The site on this DUF6894 domain-containing protein from Methylobacterium mixes greasy side chains with acidic and basic ones across strands, loops and a helical face. A binder, here a nanobody, has to cover the nonpolar surface while leaving polar groups with either a partner or access to water.

Target sequence: MALYFFHFQNGPQLVRDVDGVYLASPADALERATRLAEGLLGEREIECDLLRSAIRVEDQHHRRVLCLPMTCAMARENRQRARAH

Starting nanobody: DVQLVESGGGLVQAGGSLRLSCAASGFNFSNSYMYWGRQAPGKGREWVSGINGNPGTTAYASSVKGRFTISRDNAKNTLYLQMNNLKPEDTALYYCAKLAISSGRAPTYWGQGTQVTVSS

Predicted structure:
């Protein structure tokens, strides 16, 4: 188990995850980042510069674990919704 | 408990101006990402403008850029939206919102909104 923080970069703006969450692996962190991105894009209609927006995942030592661009999250969401047909 | 109370809406003629306010309480306002959204009748919600905590970097939807200005007064826990050169298509319920990210989740808090109606 490791502590991961899920920050949202929206162009020059950074919204920090204040608490983080304990997860078993970086694969779990990717899945959580994907769900966070989908929620931000789908339910809130947040307009963002997709080319400059991402979920940035850090560990408790502020080391970068992964960066999920919003364009990649959008592509994953579209495939998942097409599968539901 | 997070509370967001919008005010300053009303009826205005096209080309006019309004200033919206959002009184915030129940959280650390100065560290929070805040935004304005709007919802026109029969339409989905539209993000209008956002401002991060400190320093207050701003962003705008393309439809309002150059006409609307978001600002905040951290001493008064108040978010503002100055709306100039208003158009009939700006008619909507305007709400302020706090985006929080906690434990890899993004709960969002909204106020009840203030109505803006722009007549031709």
């Amino acid at each position: 188990m490791a502590l991961y923080f899920f920050h949202f970069q929206n162009g020059p703006q950074l919204v920090r995850d204040v608490d983080g969450v304990y997860l078993a692996s970086p694969a779990d962190a990717l899945e959580r980042a994907t769900r966070l991105a989908e929620g931000l894009l789908g339910e809130r209609e947040i307009e963002c510069d997709l080319l400059r927006s991402a979920i940035r995942v850090e560990d408790q030592h502020h080391r970068r674990v992964l960066c999920l661009p919003m364009t990649c999250a959008m592509a994953r969401e579209n495939r998942q919704r097409a599968r539901a047909h | 408990d997070v509370q967001l109370v919008e005010s300053g809406g009303g009826l205005v003629q096209a080309g006019g101006s309004l200033r919206l306010s959002c009184a915030a309480s129940g959280f650390n306002f100065s560290n929070s990402y805040m935004y304005w959204g709007r919802q026109a009748p029969g339409k989905g919600r539209e993000w209008v403008s956002g401002i991060n905590g400190n320093p207050g970097t701003t962003a705008y939807a393309s439809s309002v850029k150059g006409r609307f200005t978001i600002s905040r007064d951290n001493a008064k826990n108040t978010l503002y939206l100055q709306m100039n050169n208003l158009k009939p298509e700006d008619t909507a319920l305007y709400y302020c919102a706090k985006l929080a990210i906690s434990s890899g989740r993004a709960p969002t808090y909204w106020g009840q909104g203030t109505q803006v109606t722009v007549s031709s």

All structures and binding outcomes here are computed, not measured. Numbering runs sequentially along each chain, not by an antibody scheme, and residues belong to the nanobody unless labelled as the target's.

## Mutant 1: positions 101 and 106

CDR3 receives arginine in place of Ile101 and tyrosine in place of Ala106. Ile101 rests against target Phe8, Val15, Asp17 and Leu36 and pairs backbones with target Val18, while Ala106 grazes target Leu36, Leu40 and Arg44. Per the model, binding moves downward. No reliable pose emerges, but a charge probably suits the largely nonpolar surroundings of position 101 poorly.

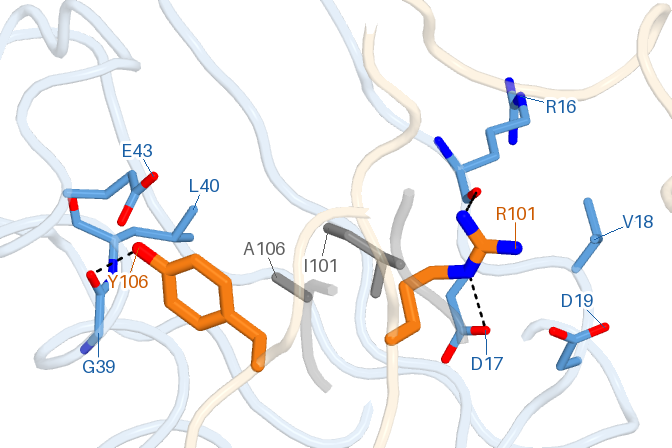
Arg101 and Tyr106 (orange) and the old side chains (gray), with target residues (blue) including Asp17, Val18 and Leu40. Here and below, any dashes link polar atoms that lie close in one sampled model; the text counts only contacts that most of the models share.

## Mutant 2: positions 50, 103 and 104

This mutant has glutamine in place of Gly50, asparagine in place of Ser103 and glutamate in place of Gly104. Backbone hydrogen bonds link Gly50 to target Gln13, Gly104 to target Asp17, and Ser103 to target Asp17 and Arg32. Together, the replacements are predicted to disfavor binding. The pose is uncertain, though larger side chains may crowd these close approaches.

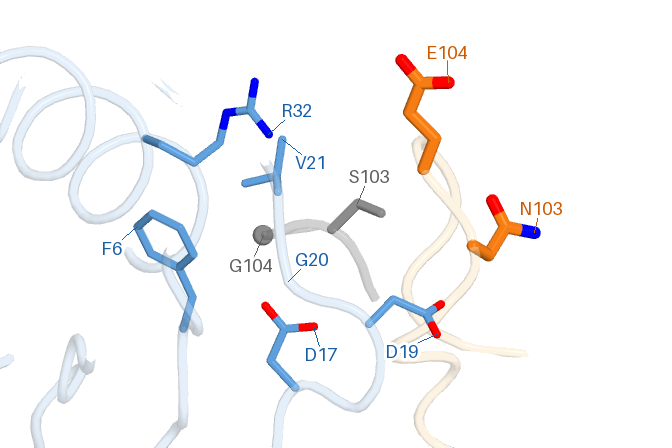
Asn103 and Glu104 laid onto the earlier pose, near target Asp17, Asp19 and Arg32.

## Mutant 3: position 103

Glycine stands in place of Ser103, which adds to its backbone bonds a side-chain hydrogen bond to the backbone of target Gly20. The model reports improved binding, and this becomes the parent sequence. Gly103 keeps the bonds to target Asp17 and Arg32, suggesting that room or backbone freedom matters more here than the hydroxyl.

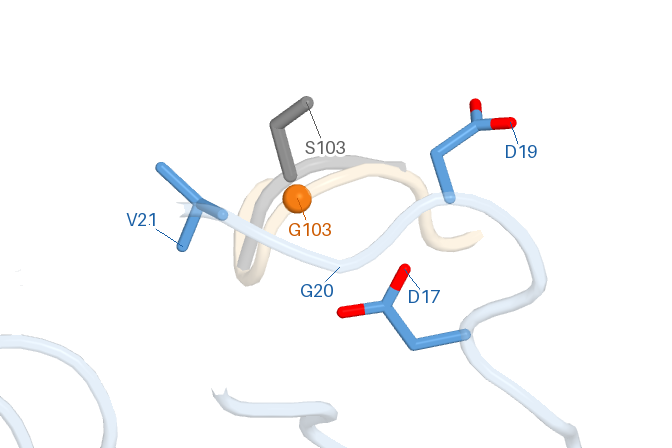
Glycine in place of Ser103, with target Asp17, Asp19 and Gly20.

## Mutant 4: positions 35, 98 and 103

The replacements are phenylalanine in place of both Tyr35 and Lys98, and serine in place of Gly103. Tyr35 brushes target Arg44, Lys98 has no lasting contact, and Gly103 bonds to target Asp17 and Arg32. Predicted affinity falls, with no dependable pose. Undoing the previous gain probably contributes, but the phenylalanines may too.

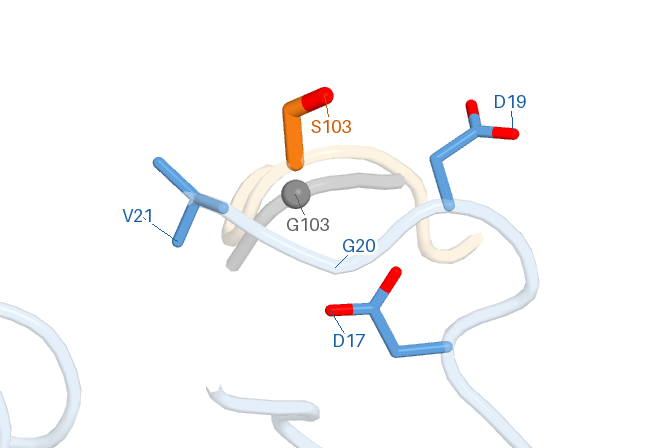
Serine in place of Gly103, with target Asp17, Asp19 and Gly20.

## Mutant 5: positions 102 and 103

Histidine goes in place of Ser102, which hydrogen-bonds to target Asp19, and tyrosine in place of Gly103, the partner of target Asp17 and Arg32. Modelled binding moves downward. His102 keeps its bond and Tyr35 gains one to target Glu45, but Tyr103 leans on target Asp19 and loses the bond to target Asp17. Bulk at 103 may disturb the loop.

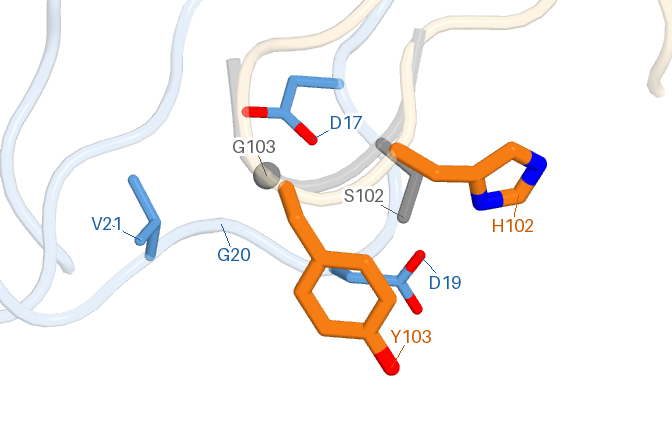
His102 and Tyr103, with target Asp17, Asp19 and Gly20.

## Mutant 6: positions 54 and 55

CDR2 takes aspartate in place of Asn54, which skims target Gln13, and glycine in place of Pro55, which has no stable contact. The pair appears binding-neutral in the model. Neither new residue engages the target, which probably explains the tolerance despite some shifted contacts elsewhere.

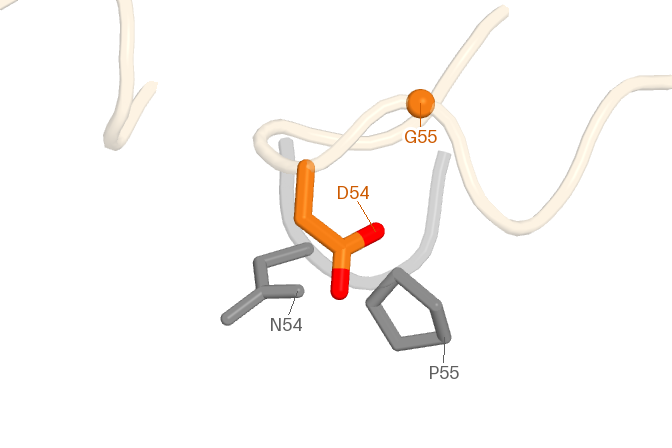
Asp54 and Gly55, with the old binder laid onto the new pose and no target residue nearby.

## Mutant 7: position 52

Threonine comes in place of Asn52, which lies against target Gln13 from CDR2. The model reports unaltered binding. The similarly small, polar Thr52 does the same job, and new contacts from Tyr35 and Arg45 to target Glu45 bring no net gain as Leu99 leaves target Phe8.

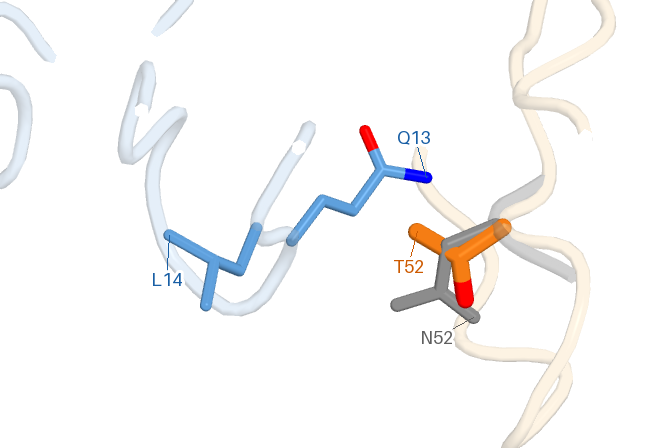
Threonine in place of Asn52, with target Gln13 and Leu14.

## Mutant 8: position 31

Leucine stands in place of Asn31, a CDR1 residue with no persistent target contact. Predicted affinity stays where it was. Leu31 also finds no partner, so its greasy side chain presumably covers nothing useful.

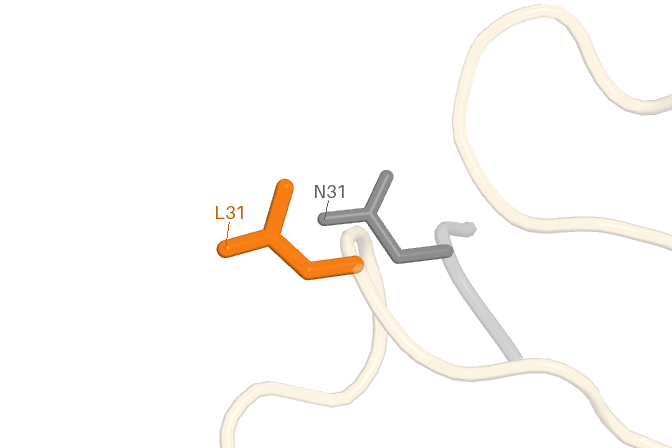
Leucine in place of Asn31, with no target residue close enough to draw.

## Mutant 9: positions 57 and 99

This mutant has isoleucine in place of Thr57, which grazes target Pro12, and threonine in place of Leu99, which sits against target Phe8 and Leu40. Per the model, binding moves sharply downward. No pose is trustworthy. A shorter, polar residue at 99 plausibly gives up hydrophobic packing, although Ile57 may share the blame.

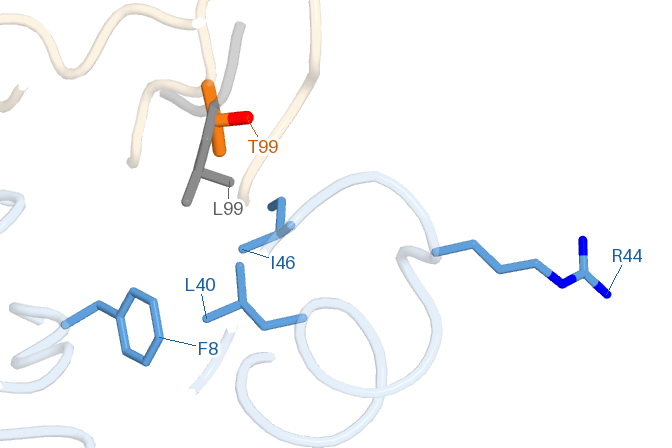
Threonine in place of Leu99, with target Phe8, Leu40 and Ile46.

## Mutant 10: positions 103 and 104

Histidine goes in place of Gly103 and proline in place of Gly104. Both glycines bond through the backbone to target Asp17, and Gly103 also to target Arg32. Together, the replacements are predicted to disfavor binding strongly. The complex is not placed reliably, but proline lacks an amide hydrogen and restricts the backbone, so it may break this arrangement while histidine crowds it.

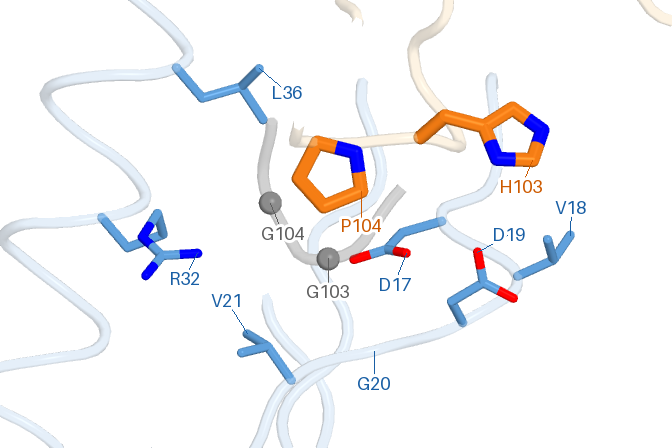
His103 and Pro104 laid onto the earlier pose, near target Asp17, Asp19 and Arg32.

## Mutant 11: position 32

CDR1 takes methionine in place of Ser32, which makes no regular contact with the target. The model reports unaltered binding. Met32 makes none either, so this position seems to lie outside the interface.

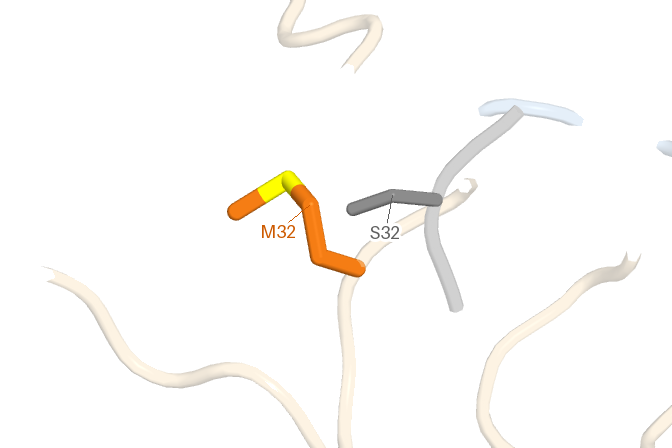
Methionine in place of Ser32, with no target residue nearby.

## Mutant 12: positions 52 and 104

The replacements are aspartate in place of Asn52, which touches target Gln13, and isoleucine in place of Gly104, which bonds to target Asp17. Predicted affinity rises, and both join Gly103 in the parent sequence. Asp52 hydrogen-bonds to the backbone of target Leu14, a natural role for a carboxylate beside a strand. Ile104 lies against target Arg32, which loses its bond to Gly103 but also its closeness to the like-charged Arg105. Tyr35 and Arg45 pick up target Glu45. Either replacement could account for the gain.

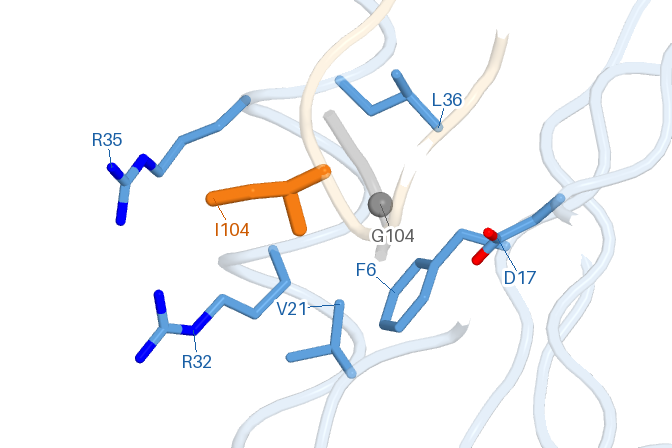
Isoleucine in place of Gly104, with target Asp17, Arg32 and Leu36.

## Mutant 13: position 59

Leucine comes in place of Ala59, which rests on target Gln13. Modelled binding moves downward. Leu59 reaches both target Pro12 and Gln13, so lost contact is not the explanation; the larger side chain may fit less comfortably.

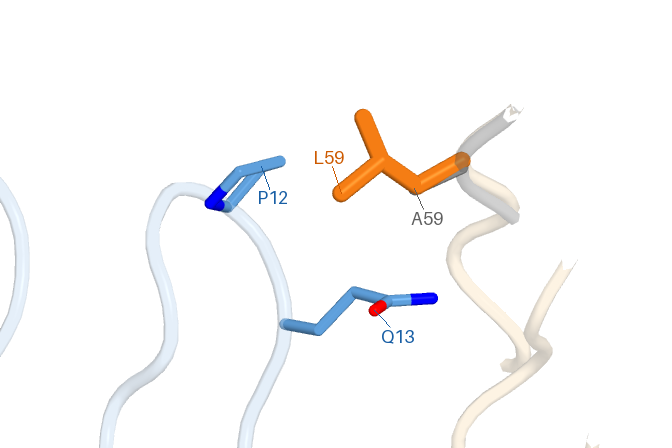
Leucine in place of Ala59, with target Pro12 and Gln13.

## Mutant 14: position 105

Leucine stands in place of Arg105, which only brushes target Leu36. Taken on its own, the replacement appears binding-neutral in the model. Leu105 makes the same glancing contact, suggesting that charge here matters little in this parent sequence.

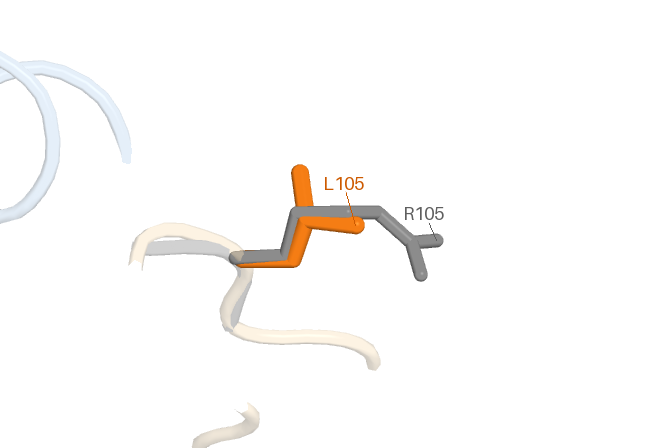
Leucine in place of Arg105, with no target residue close enough to draw.

## Mutant 15: positions 51 and 108

This mutant has asparagine in place of Ile51 and lysine in place of Thr108, which lightly touch target Gln13 and Glu43 respectively. The model reports impaired binding. Lys108 forms salt bridges with target Glu43 and Glu45, while Tyr95 stops packing against the latter. Surface salt bridges often earn little, and a polar residue at 51 may unsettle the nanobody's own core.

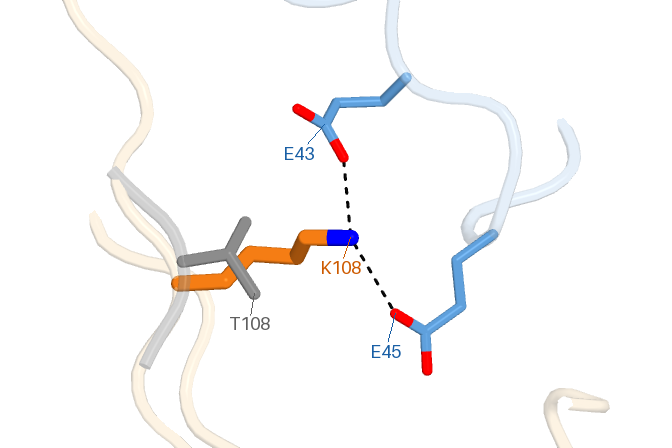
Lysine in place of Thr108, with target Glu43 and Glu45.

## Mutant 16: positions 57 and 108

Arginine goes in place of Thr57, which lies on target Pro12 and Gln13, and aspartate in place of Thr108, which skims target Glu43. Predicted affinity falls. Arg57 hydrogen-bonds to the backbone of target Pro12 but no longer packs against target Gln13. Asp108 pairs with target Arg44 yet sits near target Glu45. Repulsion and lost packing may outweigh the new bonds.

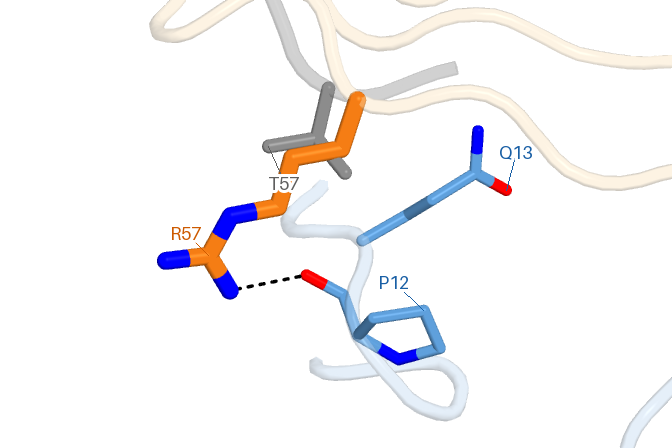
Arginine in place of Thr57, with target Pro12 and Gln13.

## Mutant 17: positions 54, 57 and 104

The replacements are aspartate in place of Asn54, asparagine in place of Thr57 and glycine in place of Ile104. Asn54 grazes target Arg16, Thr57 covers target Pro12 and Gln13, and Ile104 meets target Arg32. Per the model, binding moves downward. Gly104 regains its bond to target Asp17, but Asn57 keeps only hydrogen bonds, and Ala59 and Leu99 lose target Gln13 and Val15 respectively. Thinner packing along this strand is a likely cause.

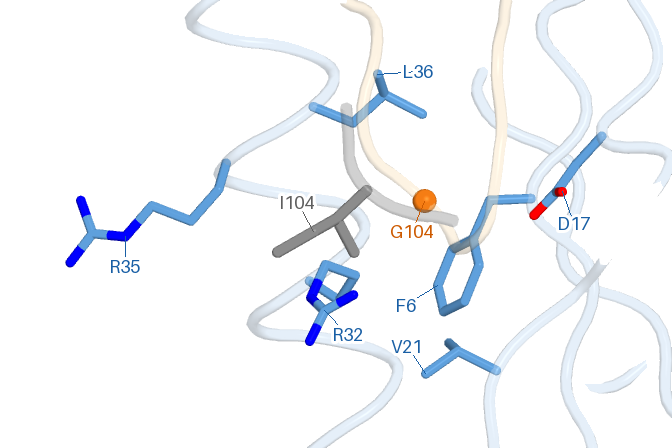
Glycine in place of Ile104, with target Asp17, Arg32 and Leu36.

## Mutant 18: positions 28, 104 and 107

This mutant has threonine in place of Asn28, glycine in place of Ile104 and lysine in place of Pro107. Only Ile104 has a steady partner, target Arg32. Together, the replacements are predicted to favor binding strongly, and all enter the parent sequence. Backbone bonds return from Gly104 to target Asp17 and from Gly103 to target Arg32, and Trp47 meets target Glu47. Thr28 and Lys107 make no lasting contact. Since mutant 17 restores the same backbone bonds, contacts do not fully explain the gain; removing the proline may let CDR3 settle better.

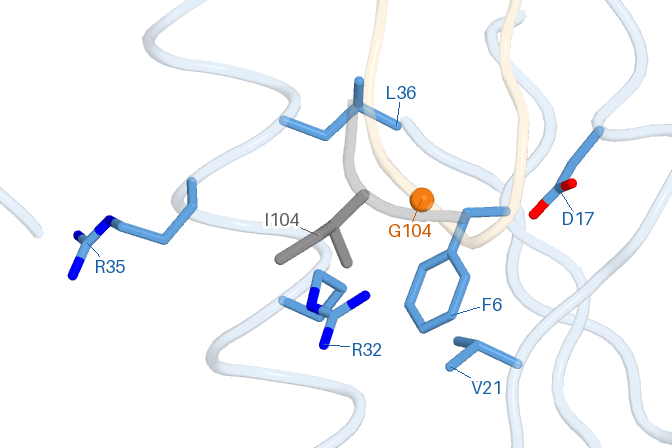
Glycine in place of Ile104, with target Phe6, Asp17 and Arg32.

## Mutant 19: positions 35, 99 and 104

Proline goes in place of Tyr35, phenylalanine in place of Leu99 and glutamate in place of Gly104. Tyr35 touches target Ile46, Leu99 covers target Val15 and Leu40, and Gly104 bonds to target Asp17. The model reports greatly impaired binding. Phe99 extends to target Glu43 and Ile46, and Glu104 trades its backbone bond for a salt bridge with target Arg32. Pro35 hardly reaches the target, and Tyr33 loses target Gln13. Proline may distort its strand, though the three effects cannot be separated.

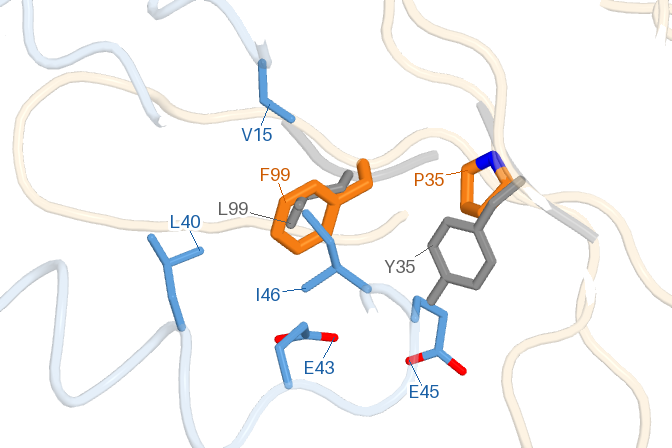
Pro35 and Phe99, with target Val15, Leu40, Glu45 and Ile46.

## The resulting design

The best design is mutant 18, predicted to bind far better than the starting nanobody. It differs from the start by Thr28, Asp52, Gly103 and Lys107.

Final sequence: DVQLVESGGGLVQAGGSLRLSCAASGFTFSNSYMYWGRQAPGKGREWVSGIDGNPGTTAYASSVKGRFTISRDNAKNTLYLQMNNLKPEDTALYYCAKLAISGGRAKTYWGQGTQVTVSS

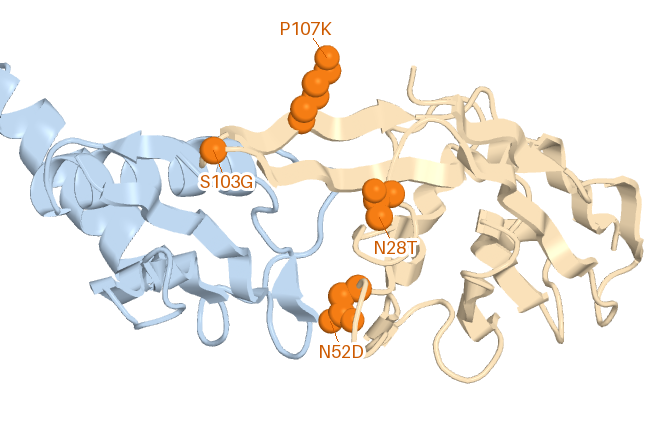
The whole final complex, with the target pale blue, the binder pale orange and side chains that differ from the start as orange spheres.

## What this target wants

The predictions favor a CDR3 with aliphatic anchors followed by a compact turn. Leu99 and Ile101 cover target Val15, Leu36 and Leu40, Ser102 hydrogen-bonds to target Asp19, and the backbone of Gly103 and Gly104 engages target Asp17 and Arg32. Glycine at 103 is the only replacement predicted to help on its own. Position 104 appears in improved designs as either glycine or isoleucine.

Around target Gln13, the predictions favor aromatic Tyr33 beside small CDR2 residues: Gly50, Thr57, Ala59 and Asp52, which bonds to the backbone of target Leu14. Tyr35 and framework Arg45, Trp47 and Trp110 meet the target loop from Glu45 to Glu47 with aromatic packing and a salt bridge.

The changes to avoid are bulk at 59 or 103 and, on the weaker evidence of combined replacements, polar or charged anchors, proline at 35 or 104, glutamate at 104 and loss of Thr57. The replacements tried at 31, 32, 54, 55 and 105 make little predicted difference. Mutants that add salt bridges at 104 or 108 all fare worse, so the predictions favor preserving close packing and backbone hydrogen bonds over adding charge pairs.